The target was a calcium-binding protein from an unclassified Moorena.

Target sequence: MSITTINGNSTVRGTQGNDELTGGDGDDVLIGGFGTDTLTGGNGSDTFVLGLETTSPITDPFLADVITDFNTADNDKIGLTGGLSGEDILLEVLDSNGDGIVDATLVKFNNDILAVVQGTVDGQSASTLTDADFITVSDPILA

Starting binder sequence: QRFLYFRIRNLRVEPDDLPGYYLIIADKYYIYENEDGSLRIRFVRVIARVPERRLERDLRYYREQ

In silico complex, binder last:
């Protein structure tokens, strides 16, 4: 795991193993890498980086990376690498903890689940994520 | 437990309350094998809110599953 902090804004990069990444305060960038990772942005406008080159593609939703605290009101973003944009993404919803309540959004490209985003389901059981929550990350993420 | 495969059933499309958007709805079942060889099924509901311009592409994806 590597962490670089400039003016309170952190870039947190995981390993090839299963990692727990936390941005904390500030406007942070979280990159889980390969493995099943748990990403928590904390306060501030955070970017969760997902893509075929920075995220292990998973077909089982219960082994995918988990974003625990995505918050549109904080202007959090999902950053897509590898030339992907929000137009390429399928959004599905699921009960991530088995309590019978649909509570999370699957962010998918084809059959690959890039992440499970907790807390992003409205009262009609649809995802609250929209095109505005996605940005394309054009620069490679340094190792 | 070990993931084996999934199945999709009851695929349908409904208009969303948000103008210009549609909901693709289906029942999705993930089938796992426990260590003793018995099966476990975990239910997931597909509810995908899509703008009209993506509806045919995204619906085709689910039909081909």
């Amino acid at each position: 795991m590597s962490i670089t902090t400039i003016n309170g804004n952190s870039t947190v990069r995981g390993t090839q193993g299963n990692d727990e990444l936390t941005g904390g305060d500030g406007d942070d960038v979280l990159i889980g890498g390969f493995g099943t990772d748990t990403l928590t942005g904390g306060n501030g406008s955070d970017t969760f980086v997902l893509g075929l080159e920075t995220t292990s593609p998973i077909t089982d939703p219960f082994l995918a990376d988990v974003i625990t605290d995505f918050n549109t009101a904080d202007n959090d973003k999902i950053g897509l690498t590898g030339g992907l944009s929000g137009e390429d993404i399928l959004l599905e919803v699921l009960d991530s903890n088995g309590d019978g309540i649909v509570d999370a959004t699957l962010v998918k490209f084809n059959n690959d689940i890039l992440a499970v985003v907790q807390g992003t389901v409205d009262g009609q059981s649809a995802s609250t994520l929209t095109d505005a929550d996605f940005i394309t990350v054009s620069d490679p993420i340094l190792a | 437990q070990r993931f084996l495969y999934f199945r999709i059933r009851n695929l349908r499309v409904e208009p969303d309350d948000l103008p210009g958007y549609y909901l693709i709805i289906a029942d999705k079942y993930y089938i796992y094998e426990n260590e003793d060889g018995s099966l476990r099924i975990r239910f997931v509901r597909v509810i995908a809110r899509v703008p009209e311009r993506r509806l045919e592409r995204d619906l085709r994806y689910y039909r081909e599953q």

Every structure and binding outcome described here was predicted by computation rather than measured.

The first candidate carried Leu23→Phe, at a binder strand position that only grazed target Ala126. It was predicted to bind about as tightly as the starting design, which remained the parent, the best design so far. Phe23 also just brushed Ala126, so the larger side chain apparently added little.

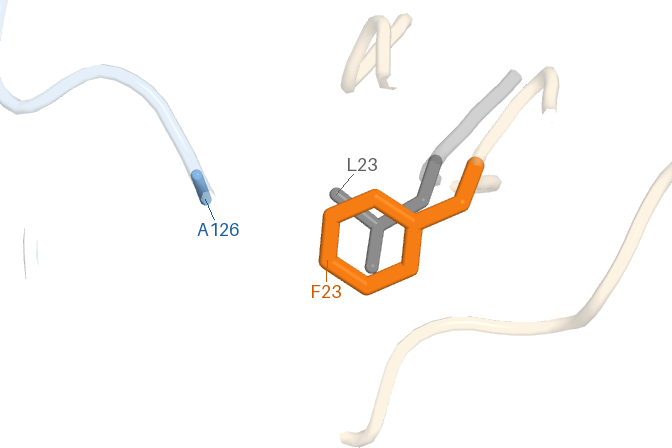
Leu23→Phe beside target Ala126, with the old side chain in gray, the new one in orange and the target in blue. Only one of the repeated predictions is pictured each time, with dashes for its possible hydrogen bonds; the discussion ignores those that don't recur across predictions.

In Arg49→Phe + Asp58→Arg + Tyr61→Phe, binder Arg49 had formed a salt bridge with target Asp122. On the binder helix, Asp58 and Tyr61 had rested against target Leu90, and Tyr61 had hydrogen-bonded to target Lys108, Asn110 and Asn111. Predicted affinity was lower than the parent's. No reliable binding arrangement emerged, although removing the Arg49 charge and Tyr61 hydroxyl plausibly cost polar contacts.

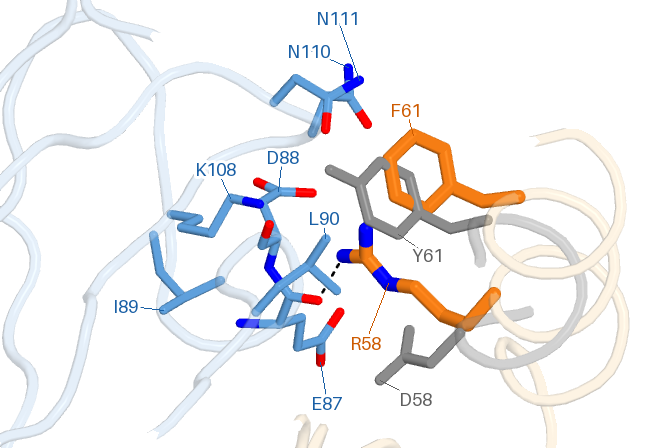
Tyr61→Phe and Asp58→Arg near target Leu90, Lys108, Asn110 and Asn111.

Tyr32→Leu + Ile47→Glu + Ala48→Ile altered the binder strands. Tyr32 had hydrogen-bonded to target Asp60, Ile47 had lain against target Val93, Ser125 and Ala126, and Ala48 had grazed target Leu91. With the parent as the baseline, the mutations lowered computed affinity. The complex was too uncertain to show why, but an added negative charge may suit this acidic target poorly.

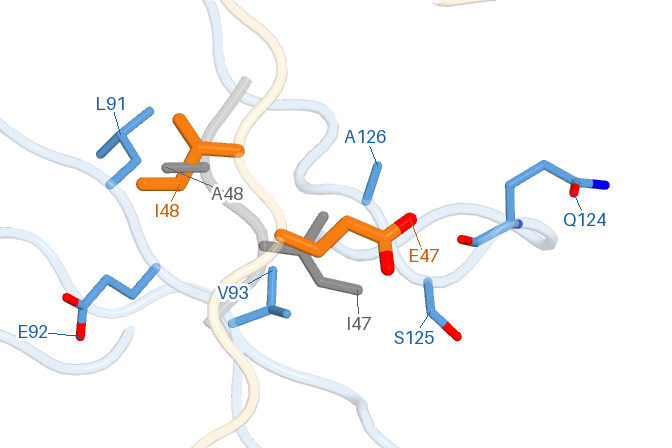
Ile47→Glu and Ala48→Ile near target Leu91, Val93, Ser125 and Ala126.

Phe3→Leu + Tyr32→His + Arg49→Val replaced a light contact with target Thr59 and Asp60, the hydrogen-bond partner of Asp60 and the salt-bridge partner of target Asp122, respectively. Modelled binding moved downward relative to the parent. The binder could not be placed reliably, and valine's inability to form a salt bridge was only one possible cause.

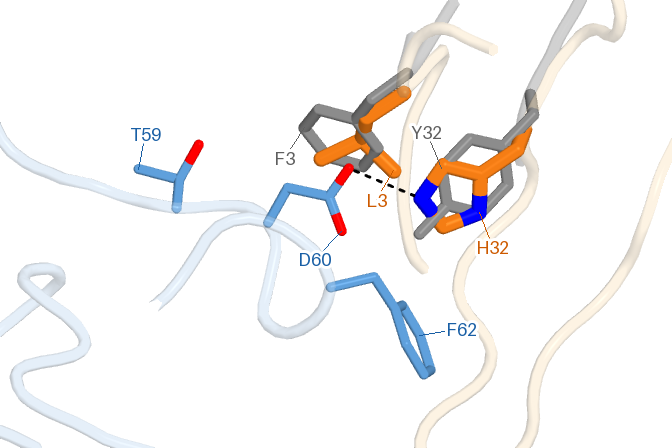
Tyr32→His and Phe3→Leu near target Thr59, Asp60 and Phe62.

In Leu23→Ile + Arg45→Leu + Tyr62→Leu, binder Leu23 and Arg45 had grazed target Ala126 and Val93, respectively, while Tyr62 had packed against and hydrogen-bonded to target Glu92. Here the mutations lowered predicted binding. The new contacts were unresolved, but leucine has no hydroxyl to offer Glu92, which may have contributed.

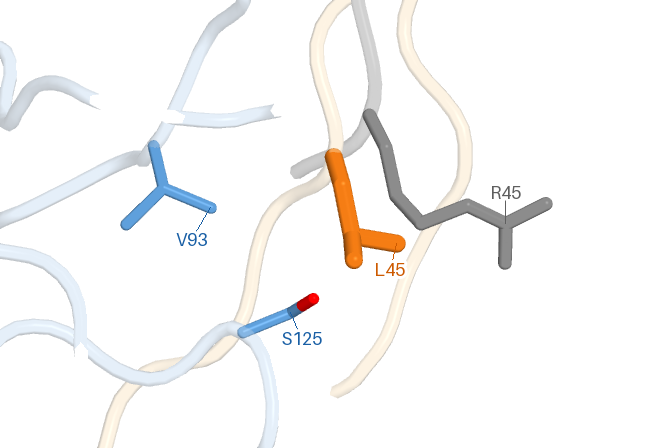
Arg45→Leu near target Val93 and Ser125.

Leu23→Phe + Arg45→Ala + Ile47→Asn changed the same marginal contacts, together with the isoleucine lying against target Val93, Ser125 and Ala126. This candidate was predicted to bind more tightly and became the parent. Binder Ala45 formed a backbone-to-backbone hydrogen bond with target Val93, and Asn47 hydrogen-bonded to the backbone of target Gln124 and Ser125. An amide probably suited that loop backbone better than a hydrocarbon, and the small alanine may have let the strands approach, though neither effect was isolated.

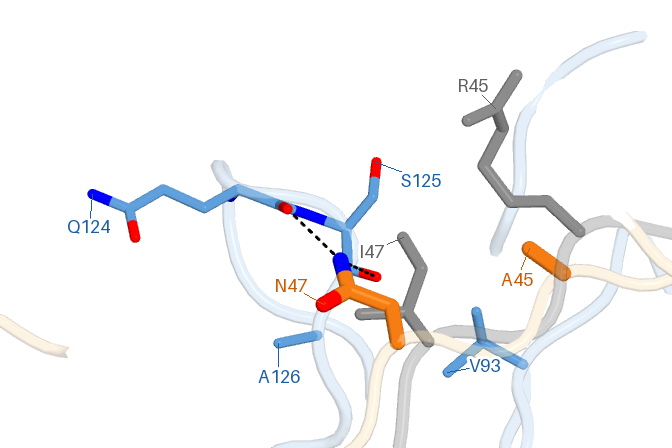
Ile47→Asn and Arg45→Ala near target Val93, Gln124, Ser125 and Ala126.

In Phe6→Tyr + Ala45→Glu + Asp58→Asn, binder Phe6 had made no stable target contact, Ala45 had paired with the backbone of target Val93, and Asp58 had touched target Leu90. Computed affinity was far lower than the parent's, and no dependable complex was obtained. Glutamate may have disturbed the backbone pairing or been repelled by the acidic target, but this candidate alone could not assign the loss.

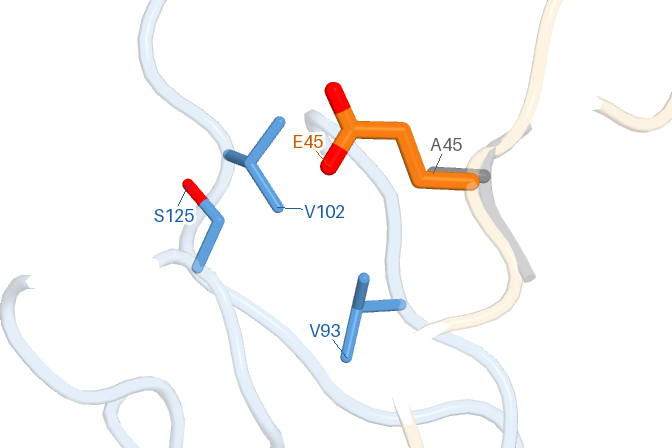
Ala45→Glu near target Val93, Val102 and Ser125.

Phe23→Glu replaced a ring that lightly touched target Gln124 and Ala126. Against the parent baseline, it reduced predicted affinity. Binder Glu23 retained only the faint Gln124 contact, suggesting that a nonpolar group served better than a carboxylate beside this loop, which also carries target Asp122.

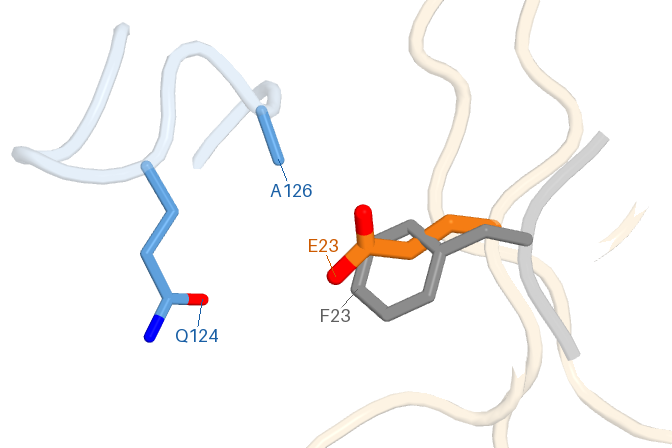
Phe23→Glu near target Gln124 and Ala126.

Asp58→Asn alone removed the charge from a binder helix residue lying against target Leu90. Modelled binding moved neither up nor down appreciably, and the parent was kept. The similarly sized Asn58 made the same contact, so the charge appeared dispensable.

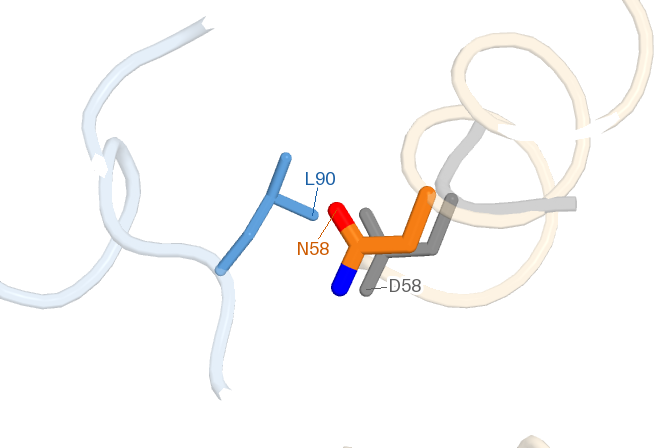
Asp58→Asn beside target Leu90.

Phe6→Tyr + Asp16→Ser + Asp58→Asn combined that mutation with changes at a strand position and a loop position, both lacking stable target contacts. Here predicted binding rose greatly, and the candidate became the parent. Binder Tyr6 packed against and hydrogen-bonded to target Asn111, Ser16 still made no lasting contact, and Asn58 stayed on target Leu90. Elsewhere, binder Gln1 and Asp17 gained hydrogen bonds to target Asp60 and Gln124, respectively. The new hydroxyl and reduced negative charge could both have helped. Because Tyr6 and Asn58 had also accompanied Glu45, that glutamate became the likeliest cause of the earlier large loss.

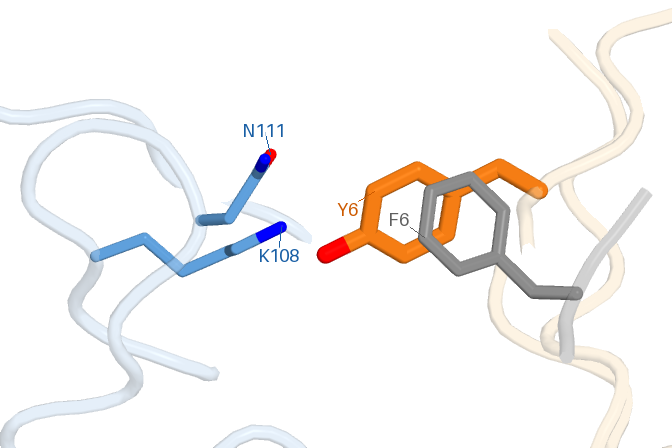
Phe6→Tyr near target Lys108 and Asn111.

Tyr62→Met replaced a helix residue that lay against target Leu90 and hydrogen-bonded to target Glu92. The binder was predicted to be far looser than the parent. Met62 made no persistent contact, and binder Tyr6 and Val44 lost their packing against target Asn111 and Leu106, respectively. A flexible side chain apparently could not substitute for a rigid ring presenting a hydroxyl to the carboxylate.

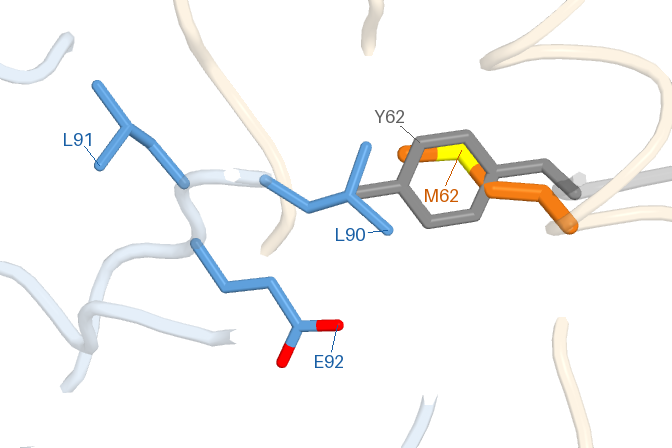
Tyr62→Met near target Leu90, Leu91 and Glu92.

In Lys28→Arg + Arg49→His + Tyr61→Ser, binder Lys28 and Arg49 had formed salt bridges with target Glu92 and Asp122, respectively, and Tyr61 had contacted target Leu90, Asn110 and Asn111. Expected affinity was lower than the parent's. Arg28 kept its salt bridge, but His49 disengaged and Ser61 retained only Leu90. The shorter side chains probably could not reach their polar partners.

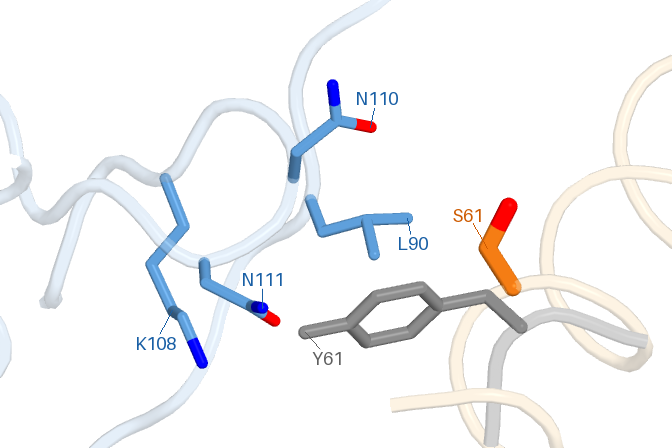
Tyr61→Ser near target Leu90, Lys108, Asn110 and Asn111.

In Phe23→Tyr + Val44→Glu + Arg54→Ile, binder Phe23 had rested on target Gln124 and Ala126, and Val44 on target Glu92 and Leu106. Arg54 had formed salt bridges with target Glu87 and Asp131. Taking the parent as the baseline, the mutations lowered computed affinity. Tyr23 kept only Ala126, Glu44 touched target Leu94 but sat near the like-charged Glu92, and Ile54 touched Glu87 without charge pairing. Poorer electrostatic matching was a plausible explanation.

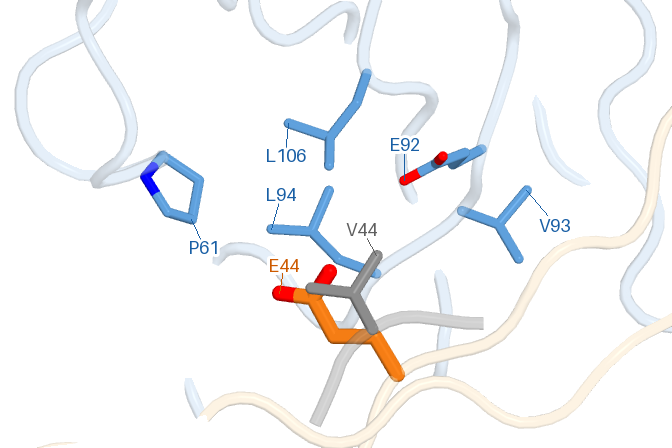
Val44→Glu near target Glu92, Leu94 and Leu106.

Asn47→Ser shortened the residue that hydrogen-bonded to the backbone of target Gln124, Ser125 and Ser127 and lay against Ser125 and Ala126. Modelled binding moved sharply downward. Binder Ser47 lost the Gln124 bond and the Ser125 packing while keeping the rest, which suggested that the longer amide was needed to span this loop.

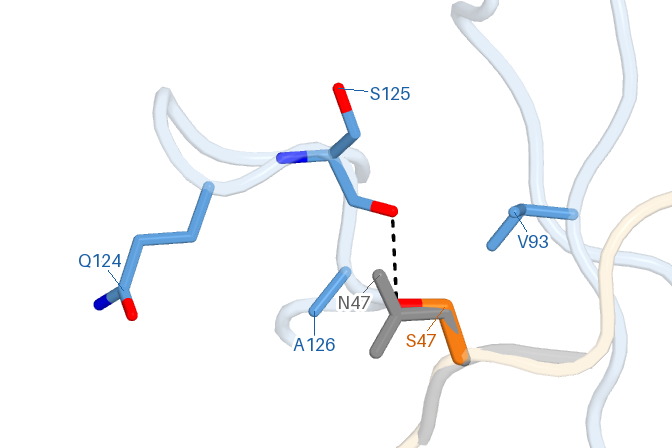
Asn47→Ser near target Gln124, Ser125 and Ala126.

Val44→Glu + Asn47→Ile + Tyr61→Leu changed the binder's contacts with target Glu92 and Leu106, the Gln124–Ser127 loop, and the patch around Leu90 and Asn110, respectively. Here predicted binding fell steeply. Glu44 touched target Leu94, Ile47 packed against the loop and target Val93 without bonding to Gln124 or Ser125, and Leu61 touched target Asp88 and Leu90 but left Asn110 and Asn111. Nonpolar contact seemingly did not compensate for the lost hydrogen bonds, although Glu44 may have shared responsibility.

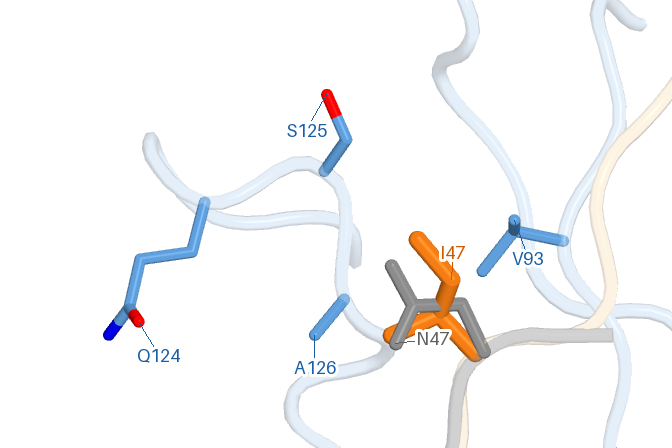
Asn47→Ile near target Val93, Gln124, Ser125 and Ala126.

Asn58→Leu placed a nonpolar side chain at the helix position resting on target Leu90. The binder was predicted to be tighter and became the parent. Leu58 itself only grazed Leu90, so direct contact did not explain the gain. Elsewhere, binder Tyr21 met target Asp131, Arg42 met target Pro61, and Arg54 bonded to the backbone of target Glu87, while some other polar contacts disappeared. The binder may have settled slightly differently.

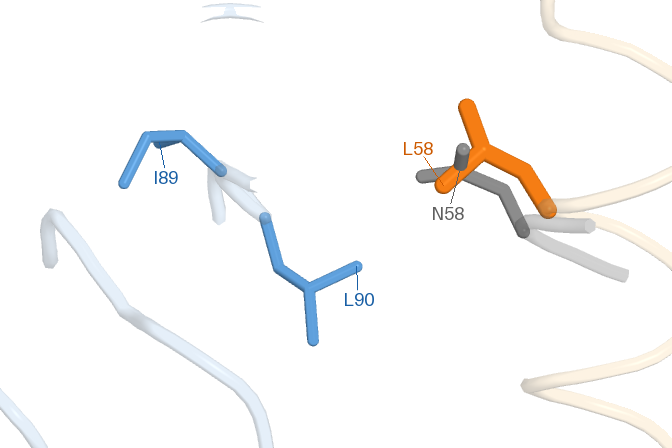
Asn58→Leu near target Ile89 and Leu90.

Ala45→Tyr enlarged the residue whose backbone paired with target Val93. Computed affinity was similar to that of the parent, which was retained. Binder Tyr45 preserved the pairing and added contact with target Val102. The position therefore had room for a ring, and its contribution probably came mainly from the backbone.

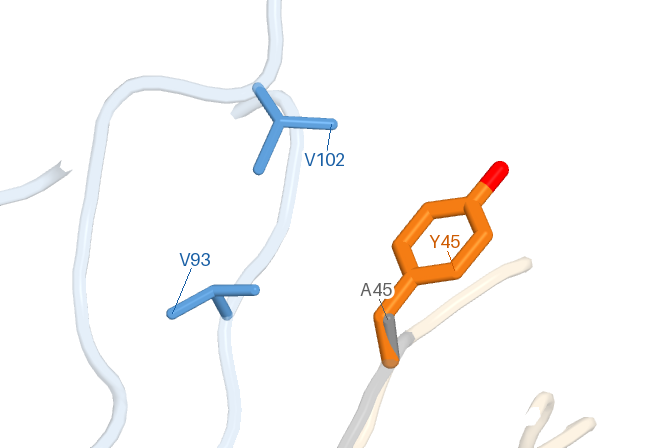
Ala45→Tyr near target Val93 and Val102.

In Gln1→Tyr + Phe23→Ile + Tyr30→Phe, binder Gln1 had hydrogen-bonded to target Asp60, Phe23 had covered target Gln124 and Ala126, and Tyr30 had hydrogen-bonded to target Glu92 and Lys108. Relative to the parent, the mutations greatly lowered predicted affinity. Tyr1 kept the Asp60 bond, but Ile23 only skimmed its partners, and Phe30 lost its hydrogen bonds and merely brushed target Thr59. The missing hydroxyl and weaker loop packing were both plausible causes.

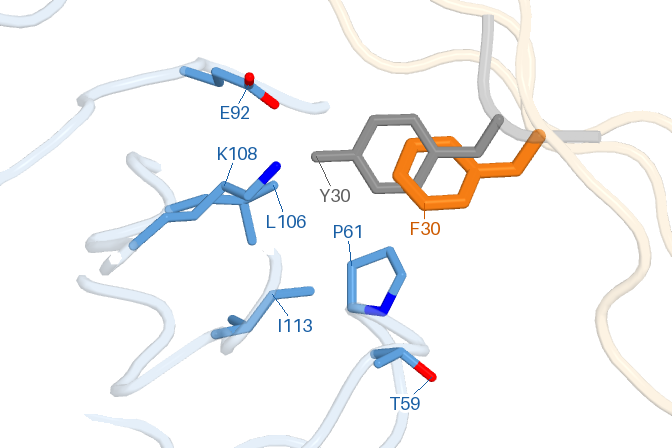
Tyr30→Phe near target Thr59, Glu92 and Lys108.

The best design overall was the Asn58→Leu candidate, which differed from the start by Phe6→Tyr + Asp16→Ser + Leu23→Phe + Arg45→Ala + Ile47→Asn + Asp58→Leu. It was predicted to bind far better than the starting design, with a confidently modelled interface.

Final binder sequence: QRFLYYRIRNLRVEPSDLPGYYFIIADKYYIYENEDGSLRIRFVAVNARVPERRLERLLRYYREQ

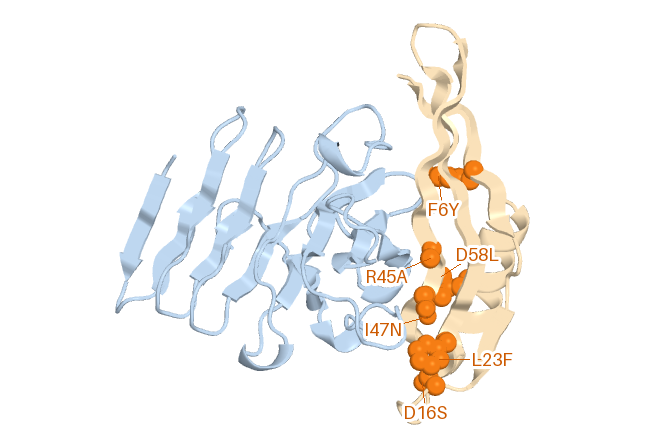
The final complex, with the target in pale blue, the binder in pale orange and the side chains that differ from the start as orange spheres.

Overall, the predictions favored a binder that paired its backbone with target Val93 and surrounded that contact with hydrogen-bonding side chains. Single mutations gave the clearest support to binder Asn47 against the target's Gln124–Ser127 loop and Tyr62 against target Glu92. They also favored leucine at binder position 58 and a nonpolar residue such as phenylalanine at 23, while position 45 accepted alanine or tyrosine. Combined mutations suggested, less directly, tyrosines at binder positions 6, 30 and 61, facing target Asn111, Glu92 and Leu90, respectively, and arginines at 49 and 54, facing target Asp122 and Glu87. The predictions disfavored shortening Asn47, removing hydroxyls or positive charges that had polar partners, and placing glutamate at binder position 23 or, less certainly, at 44, 45 or 47.